Scientist: The target is the ATP synthase F1 complex delta/epsilon subunit N-terminal domain-containing protein from the Patescibacteria group.

Target sequence: MELQLTIRSREGVLFTDTVQSLTAKNSSGTFDILPEHENFITLVDESVAVTTSAGQRITIPISNALLKVSRNQVSIYLGIRK

Starting antibody Fv, numbered sequentially along each chain: VH: QVQLQESGPGLVKPSETLSLTCTVSGGSVGENYYFWGWIRQPPGKGLEWIGSIYDGRSTYYNPSLKSRVTISVDTSKNQFSLKMNSMTAADTAVYYCAREFYWIIEDSSGNLQLSPNYWGQGTLVTVSS VL: QSALTQPPSVSGAPGQRVAISCTGSSANIGSGNFVHWYQQLPRTAPKLLIYGNNKRPSGVPDRFSGSQSGTSASLVITGLQPEDEADYFCQSFDFRKKASVFGTGTKVTVL

Computed backbone of the complex, before any changes:
């Protein structure tokens, strides 16, 4: 019933937590990821907002990052070069 | 591979201005998802956050030091810098530059959570007459 | 004056457990701000050891753990190893000082 979030850079894992939900922005607009979301890859920008399993709301500023959803795992990769 | 390297004088006279530069390689100081900060450590003592800069322009300073500190970025050289006026013997310390990951806890009125995850090697600055 | 207080030193034999307290106030740890921990080996820069109260970055052994309760936090090292001899600092944001603040530091000695 929860998502596993990992935010990575080339240097390693910067943030990881178990979250109830995630909200992000891509070129098409704002979208939500809940548990059991289909597999999905997109570029995200501006920020990622999450509600942790403890109910704490966190906003993480990001820019030009790759977001991947697979089997309740959300991975965000920073430092993507274009 | 981001690497940070401090450069600047190791000796500063009382009342003068300290000027330090951090050269960044393997990344860009203009990226808008990291903060770039300065932290100092008096010999044999603890760490003190001086300030940080975000998106090449937004600055955040320790209020206890704010009146004499300026942090700036030169994107053409991929560097960020610290200037600290009116140095005294109490300012003798190892000065570190750092890349900081950050997030905001909304329930805490937007408190900024900085976590320096890459540090330079540090440079000792002695203030002595 | 430090916003976060740590014992000046703790010691243990190899294999033992040591705990380092980090005592704050309602303005920092007690307001729900995260606590981070840094390991500083002799003559080196600090290294992030624990972030977000209890999370380990990649490459940090699971014998390091963190916790937070009330206005205090704790770093625990189990199975103490000789290479753990270092200074350890906690960190949190203090909303009254409007600054990130570090603890006073704790030297861990391995006997």
């Amino acid at each position: 019933m929860e998502l596993q979030l990992t935010i990575r850079s080339r240097e390693g894992v910067l943030f990881t937590d178990t979250v109830q939900s995630l909200t992000a922005k891509n070129s098409s607009g704002t979208f939500d990821i809940l548990p059991e979301h289909e597999n999905f890859i997109t570029l995200v920008d501006e920020s990622v907002a999450v509600t942790t399993s403890a109910g704490q709301r966190i906003t993480i500023p990001i820019s030009n990052a790759l977001l991947k959803v697979s089997r309740n795992q959300v991975s965000i990769y920073l430092g993507i070069r274009k | 591979q981001v690497q940070l390297q401090e450069s600047g004088p190791g000796l500063v006279k009382p009342s003068e201005t300290l000027s330090l530069t951090c050269t960044v390689s393997g990344g860009s100081v203009g990226e808008n998802y990291y903060f770039w900060g300065w932290i100092r450590q008096p010999p044999g003592k603890g760490l003190e956050w001086i300030g940080s800069i975000y998106d090449g322009r937004s600055t955040y300073y320790n209020p206890s030091l704010k009146s004499r500190v300026t942090i700036s970025v030169d994107t053409s050289k991929n560097q960020f810098s610290l200037k600290m006026n009116s140095m005294t013997a109490a300012d003798t310390a190892v000065y570190y530059c750092a890349r900081e990951f950050y997030w905001i806890i909304e329930d805490s009125s937007g408190n900024l959570q900085l976590s320096p995850n890459y540090w330079g090697q540090g440079t000792l600055v002695t203030v002595s007459s | 004056q430090s916003a976060l207080t740590q014992p000046p030193s703790v010691s243990g034999a190899p294999g033992q457990r040591v705990a380092i307290s980090c005592t704050g106030s309602s303005a920092n740890i007690g307001s729900g701000n995260f606590v981070h921990w840094y390991q500083q080996l002799p003559r080196t820069a600090p290294k992030l050891l624990i972030y977000g109260n209890n999370k380990r970055p990649s490459g940090v052994p699971d014998r390091f753990s963190g916790s937070q309760s009330g206005t205090s936090a704790s770093l625990v090292i189990t199975g103490l190893q000789p290479e753990d001899e270092a200074d350890y600092f906690c960190q949190s944001f203090d909303f009254r000082k409007k600054a990130s603040v570090f603890g006073t530091g704790t030297k861990v000695t391995v006997l």

Colleague: Every structure and every effect on binding here comes from computation, not from measurement.

Scientist: The first step is H:Y102H/H:I104V, both in CDR-H3. What happens?

Colleague: Predicted binding is essentially unchanged. Neither the starting antibody nor this variant settles into a reliable position on the target, so there are no contacts to compare. The starting design remains the template, the best sequence so far, on which each step is built.

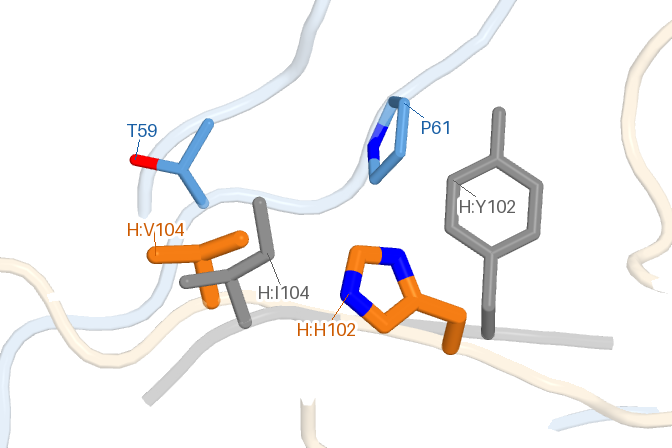
H:Y102H/H:I104V near target Thr59 and Pro61, with old side chains in gray, new ones in orange and target residues in blue. Throughout, dashed lines are the polar contacts of just the one model drawn; the description keeps to bonds found in a majority of the models.

Scientist: What about H:E106D/L:F34Y, in CDR-H3 and CDR-L1?

Colleague: This is a better predicted binder, and it becomes the template. A well-defined complex now appears. H:Asp106 lies against target Arg57, and their backbones hydrogen-bond. L:Tyr34 rests against target Gln56 and Ile58 and hydrogen-bonds to Gln56, which phenylalanine's side chain cannot do. The shorter acid and the added hydroxyl may both help to place the antibody, but their contributions cannot be separated.

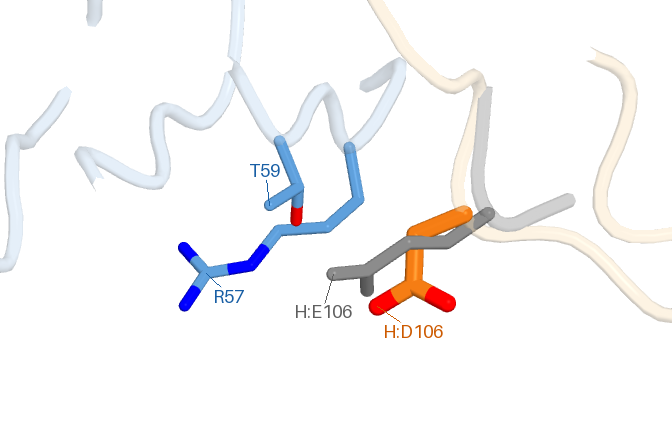
H:E106D beside target Arg57 and Thr59.

Scientist: And L:P57A, in CDR-L2?

Colleague: Predicted binding stays about the same, so the template stands. Neither proline nor alanine keeps contact with the target here. Elsewhere, H:Tyr33 gains a contact with target Gly79, without evident benefit.

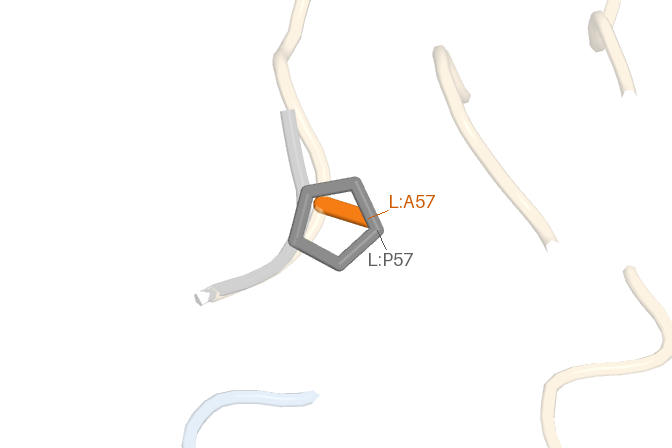
L:P57A, with no target residue near enough to draw.

Scientist: How does H:Y54V/H:Y102L fare, in CDR-H2 and CDR-H3?

Colleague: It is a much poorer predicted binder and is dropped. In the template, H:Tyr102 sits against target Pro61, while H:Tyr54 only grazes it. With valine and leucine, the complex no longer has a dependable arrangement. Aromatic rings pair well with proline's ring, so I suspect the loss of H:Tyr102, although both tyrosines go at once.

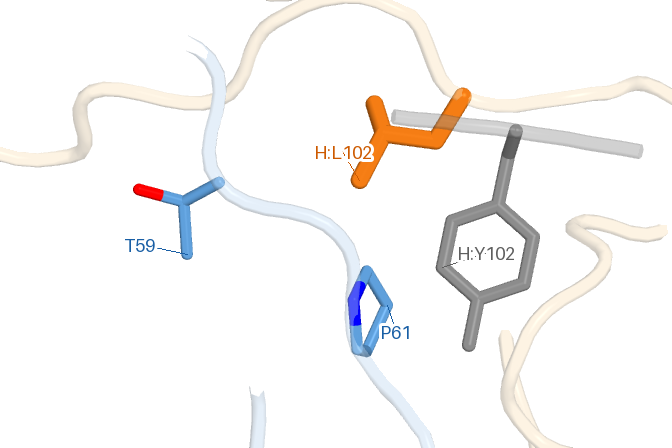
H:Y102L near target Thr59 and Pro61.

Scientist: Next is H:S115M, late in CDR-H3.

Colleague: Predicted binding is greatly improved, and this is the new template. The serine has no lasting target contact, whereas the longer, nonpolar methionine just reaches target Leu14. Elsewhere, H:Glu31 forms a salt bridge with target Arg10, H:Tyr33 hydrogen-bonds to the backbone of target Ser63 and Asn64, and H:Trp103 loses contact with target Ile60. The methionine's light touch seems too little to explain the gain, so it may act by shifting how the loops sit.

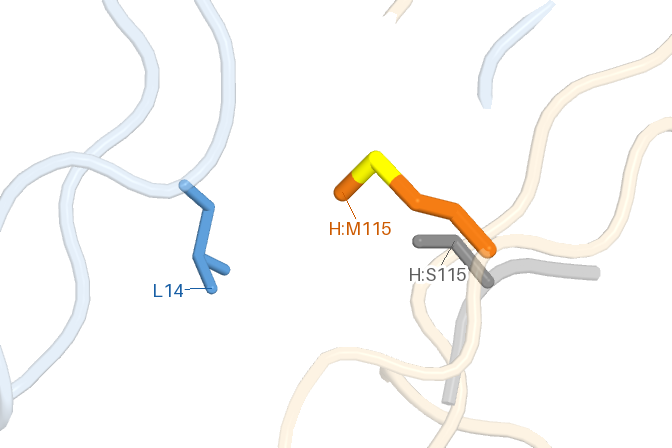
H:S115M next to target Leu14.

Scientist: What follows from H:V29I/H:I104T, in CDR-H1 and CDR-H3?

Colleague: The pair makes a better predicted binder and is carried forward. H:Ile29, like the valine, has no steady target contact, and H:Thr104 keeps isoleucine's backbone hydrogen bond to target Thr59. The differences lie around them. H:Tyr33 and H:Phe101 now meet target Pro61, and H:Trp103 returns to target Ile60, while H:Tyr33 gives up its hydrogen bonds to target Ser63 and Asn64 and its contact with Gly79. Better nonpolar packing plausibly outweighs those losses, but neither replacement can be credited alone.

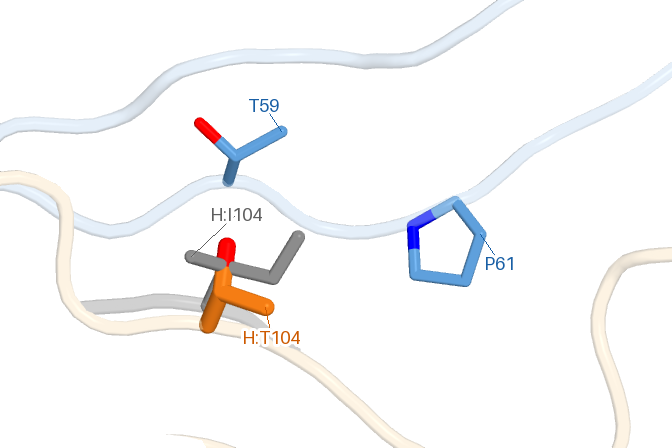
H:I104T alongside target Thr59 and Pro61.

Scientist: Now L:Y34L/L:K55Y, in CDR-L1 and CDR-L2?

Colleague: Predicted binding is sharply reduced, and the template is kept. There, L:Tyr34 touches and hydrogen-bonds to target Gln56, while L:Lys55 lies along target Thr16 and Asp17, forming a salt bridge with the latter. The variant cannot be placed reliably at all. Leucine has no hydroxyl and tyrosine no positive charge, so the light chain probably loses polar anchors at both sites.

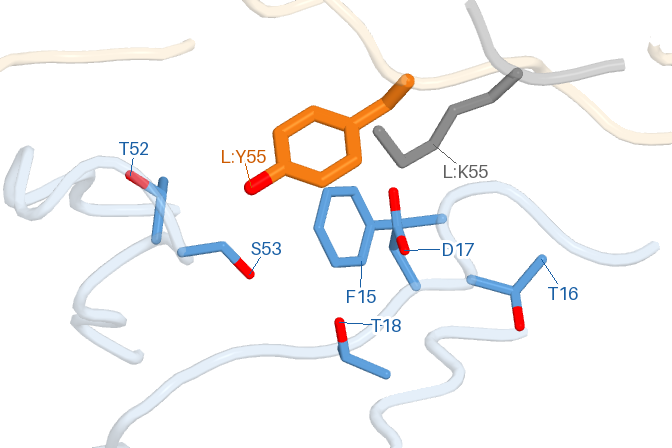
L:K55Y among target Phe15, Thr16, Asp17, Thr18, Thr52 and Ser53.

Scientist: What does H:D106S/L:Y51E do, in CDR-H3 and the light-chain framework?

Colleague: It gives a far poorer predicted binder, so it is set aside. H:Ser106 preserves aspartate's hydrogen bonds to target Arg57 and Thr59, though not its contact with Ile58. L:Tyr51 rests on target Phe15 and hydrogen-bonds to the backbone of Thr16, whereas glutamate merely skims target Leu14, Phe15 and Thr16. L:Tyr34 also stops leaning on target Gln56. Trading a ring for a charge beside a hydrophobic patch looks the likelier cause, although the serine may contribute.

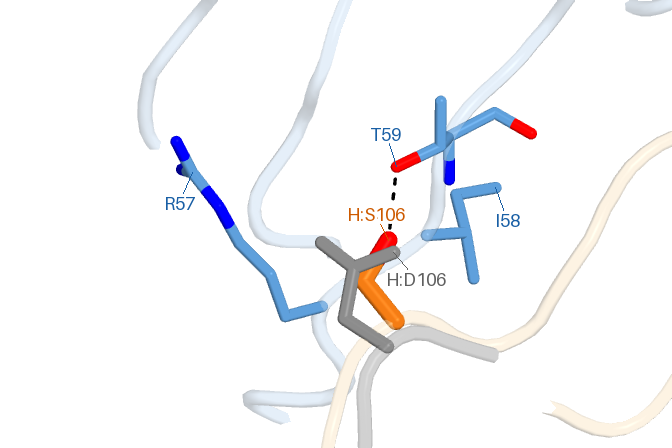
H:D106S with target Arg57, Ile58 and Thr59.

Scientist: And H:F101L/L:Y34Q, in CDR-H3 and CDR-L1?

Colleague: Predicted binding is reduced, and neither replacement is kept. H:Phe101 spans target Leu14, Ile60 and Pro61, but leucine reaches only Leu14. L:Gln34 still hydrogen-bonds to target Gln56, without tyrosine's packing. L:Tyr51 gains a hydrogen bond to target Thr16, while H:Asp106 leaves target Ile58 and H:Tyr118 leaves target Glu11. The smaller side chains seem to preserve the right chemistry but cover too little surface.

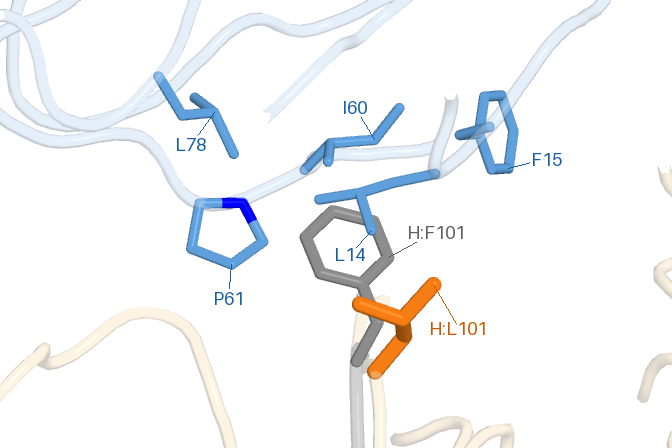
H:F101L amid target Leu14, Phe15, Ile60, Pro61 and Leu78.

Scientist: Then comes H:Y33R/H:M115Q, in CDR-H1 and CDR-H3.

Colleague: That is a much poorer predicted binder, and the template holds. H:Tyr33 covers target Pro61, Ser63 and Leu78; arginine keeps Leu78 but trades the others for Ile62. H:Gln115 brushes target Leu14 much as methionine does. H:Phe101 shifts from target Pro61 to Phe15 and L:Tyr34 gains a hydrogen bond to target Asp17, but H:Val2 loses target Glu11 and H:Asp106 loses target Ile58. Both replacements add polarity beside nonpolar residues, and either could be costly.

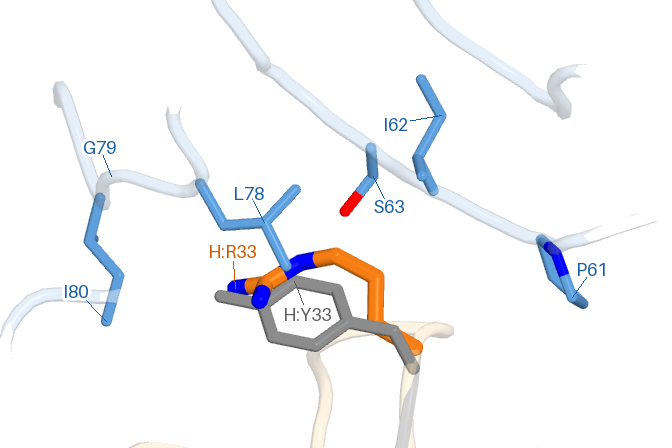
H:Y33R near target Pro61, Ile62, Ser63, Leu78, Gly79 and Ile80.

Scientist: What of H:Y54H/H:D55Y, side by side in CDR-H2?

Colleague: Predicted binding is improved, and the variant takes over as the template. Neither position holds a target contact before or after. Elsewhere, H:Val2 gains a backbone hydrogen bond to target Glu11, H:Asn32 bonds to the backbone of target Ile62, and H:Phe101 moves from target Pro61 to Phe15. Packing is lost between H:Tyr118 and target Glu11, and between L:Tyr34 and target Gln56. The effect appears indirect, and the contacts do not reveal its cause.

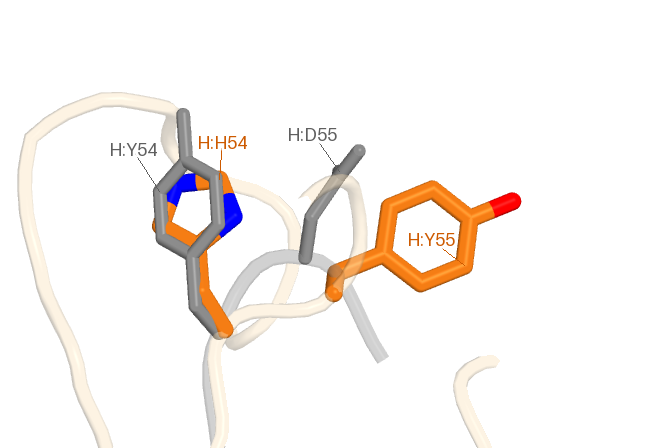
H:Y54H/H:D55Y, too far from the target for any of its residues to appear.

Scientist: What does H:Y102H do on its own, in this template?

Colleague: Predicted binding falls steeply, so tyrosine stays. Histidine still contacts target Pro61, but H:Tyr33 loses target Pro61 and Ser63, and H:Asp106 stops packing against target Arg57. New contacts from H:Asn32 to target Ile62 and from H:Phe101 to target Ile7 do not compensate. The smaller, more polar ring may support the surrounding interface less well. In the first step, this replacement presumably had no settled interface to disturb.

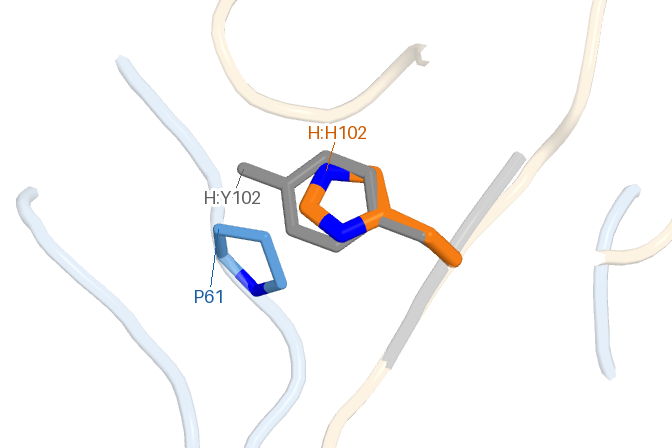
H:Y102H against target Pro61.

Scientist: How about H:E31Y, in CDR-H1?

Colleague: Predicted binding hardly moves, and the glutamate is retained. Its earlier salt bridge with target Arg10 is already absent from this template, and tyrosine finds no steady contact either. H:Asp106 loses its packing against target Arg57 and Ile58, and H:Asp107 takes over its hydrogen bond to target Thr59. That end of the interface seems to tolerate some rearrangement.

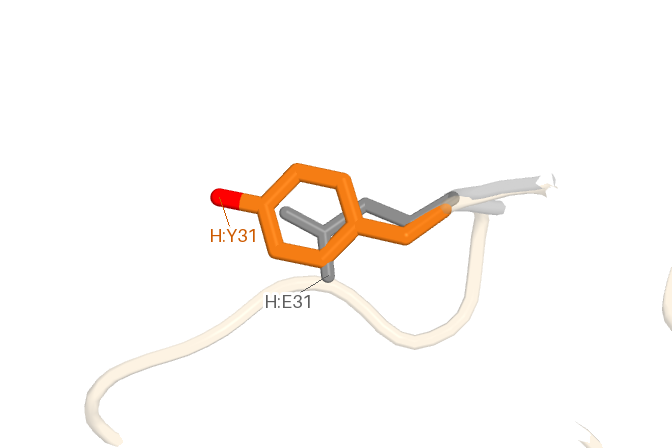
H:E31Y, with no target residue within drawing range.

Scientist: And H:E100A, near the start of CDR-H3?

Colleague: This one is a poorer predicted binder and is not adopted. Neither glutamate nor alanine has a persistent target contact, but the neighboring H:Phe101 loses target Phe15. The glutamate may help to shape the loop that presents this ring, though that is only an inference.

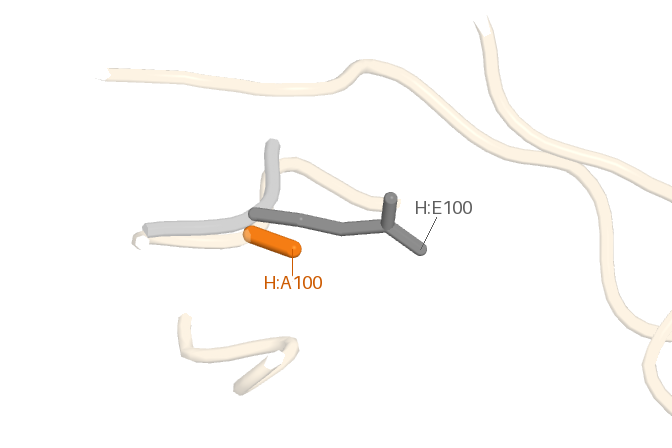
H:E100A, shown without target residues because none lies close.

Scientist: What happens with L:K97L, in CDR-L3?

Colleague: There is no real change in predicted binding, and the template stays. Neither side chain engages the target steadily, so exchanging a charge for a nonpolar group here appears to matter little.

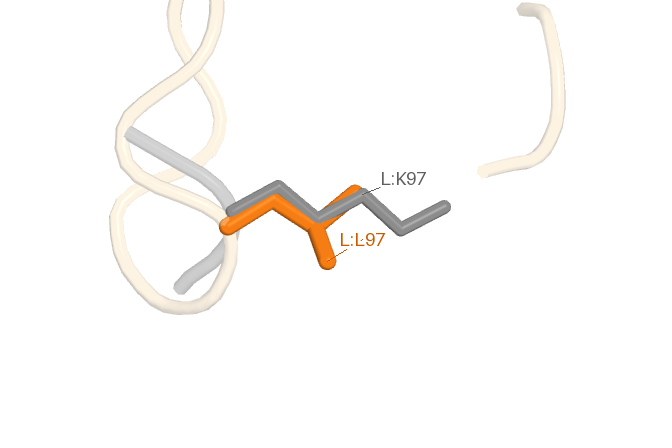
L:K97L, with no target residue close enough to show.

Scientist: Now H:N32H/H:T104A, in CDR-H1 and CDR-H3?

Colleague: Predicted binding is greatly reduced, and the pair is discarded. H:Asn32 hydrogen-bonds to the backbone of target Ile62. Histidine bonds instead to the backbone of target Glu46 and presses against Pro61, Ile62 and Ser63. H:Ala104 keeps the backbone bond to target Thr59, so a wider set of contacts is no guarantee of improvement. Histidine may fit awkwardly, or losing threonine's branched side chain may loosen the loop's extended shape; the contacts do not decide it.

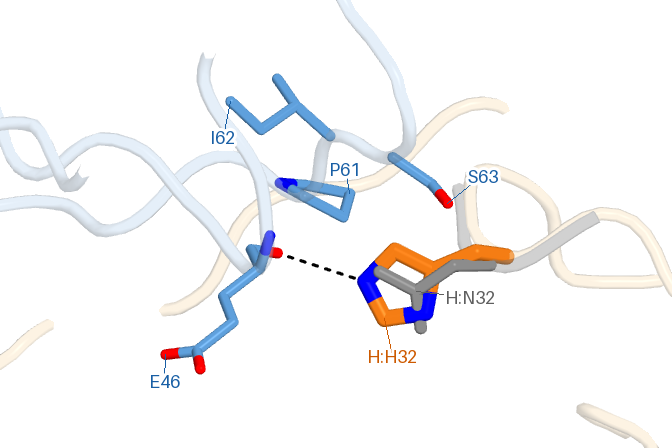
H:N32H beside target Glu46, Pro61, Ile62 and Ser63.

Scientist: And H:F101R/H:W103I, both in CDR-H3?

Colleague: The result is a far poorer predicted binder, leaving the template in place. H:Phe101 covers target Leu14, Phe15 and Ile60, while arginine keeps only Leu14, adding a hydrogen bond to its backbone. H:Trp103 lies across target Phe15, Ile58 and Ile60, whereas isoleucine only skims Ile58, Thr59 and Ile60. H:Val2 and L:Tyr51 lose their hydrogen bonds to target Glu11 and Thr16, and H:Asp106 loses target Ile58. Removing both rings probably leaves the hydrophobic patch poorly covered.

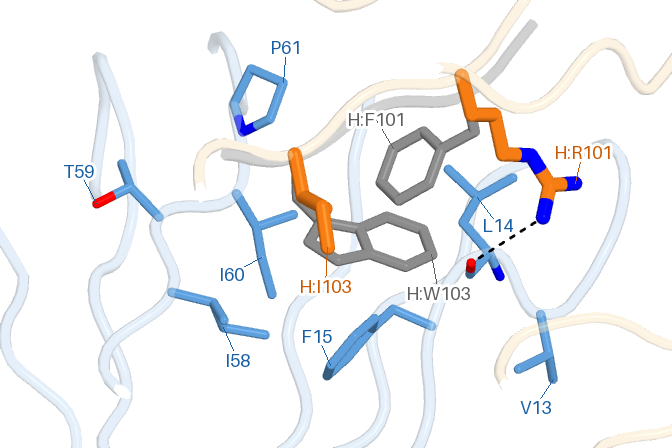
H:F101R/H:W103I facing target Val13, Leu14, Phe15, Ile58, Thr59, Ile60 and Pro61.

Scientist: Which design is best overall?

Colleague: The template carrying H:V29I/H:Y54H/H:D55Y/H:I104T/H:E106D/H:S115M/L:F34Y. It is a far better predicted binder than the start, with a confidently modelled interface.

Its sequence is: VH: QVQLQESGPGLVKPSETLSLTCTVSGGSIGENYYFWGWIRQPPGKGLEWIGSIHYGRSTYYNPSLKSRVTISVDTSKNQFSLKMNSMTAADTAVYYCAREFYWTIDDSSGNLQLMPNYWGQGTLVTVSS VL: QSALTQPPSVSGAPGQRVAISCTGSSANIGSGNYVHWYQQLPRTAPKLLIYGNNKRPSGVPDRFSGSQSGTSASLVITGLQPEDEADYFCQSFDFRKKASVFGTGTKVTVL

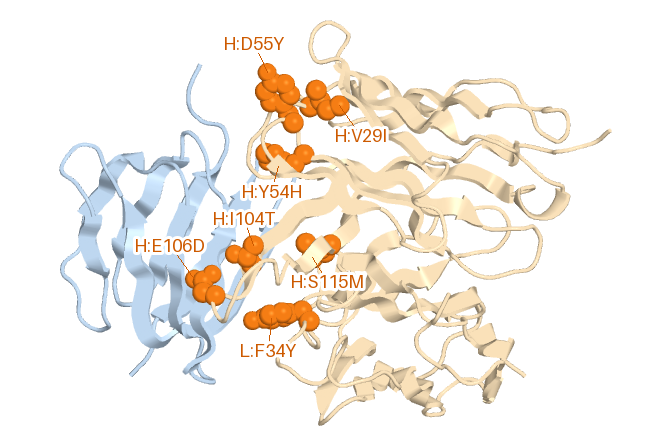
The whole final complex, with the target in pale blue, the antibody in pale orange and side chains that differ from the start as orange spheres.

Scientist: So what does this target want from a binder?

Colleague: The predictions favor large aromatic side chains over its nonpolar surface. H:Phe101 and H:Trp103 together cover target Leu14, Phe15, Ile58 and Ile60, joined by L:Tyr51 at Phe15. H:Tyr102 and H:Tyr33 meet target Pro61, with H:Tyr33 extending to Leu78. Beside them, H:Thr104 and H:Asp106 pair backbone to backbone with the target strand at Thr59 and Arg57.

Around that core, the predictions favor matched polar partners: a hydrogen-bonding L:Tyr34 for target Gln56, a compact H:Asn32 for the backbone of target Ile62, and positive charges at L:Lys55 and H:Arg99 for target Asp17 and Glu11, although H:Arg99 is never varied. They also favor keeping H:Met115, H:Glu100 and the H:His54/H:Tyr55 pair, which make little or no direct contact.

They disfavor shrinking the interface rings or replacing them with charged residues. Most of that evidence comes from paired replacements, and among those rings only H:Tyr102 is tested alone, where even histidine sharply reduces predicted binding.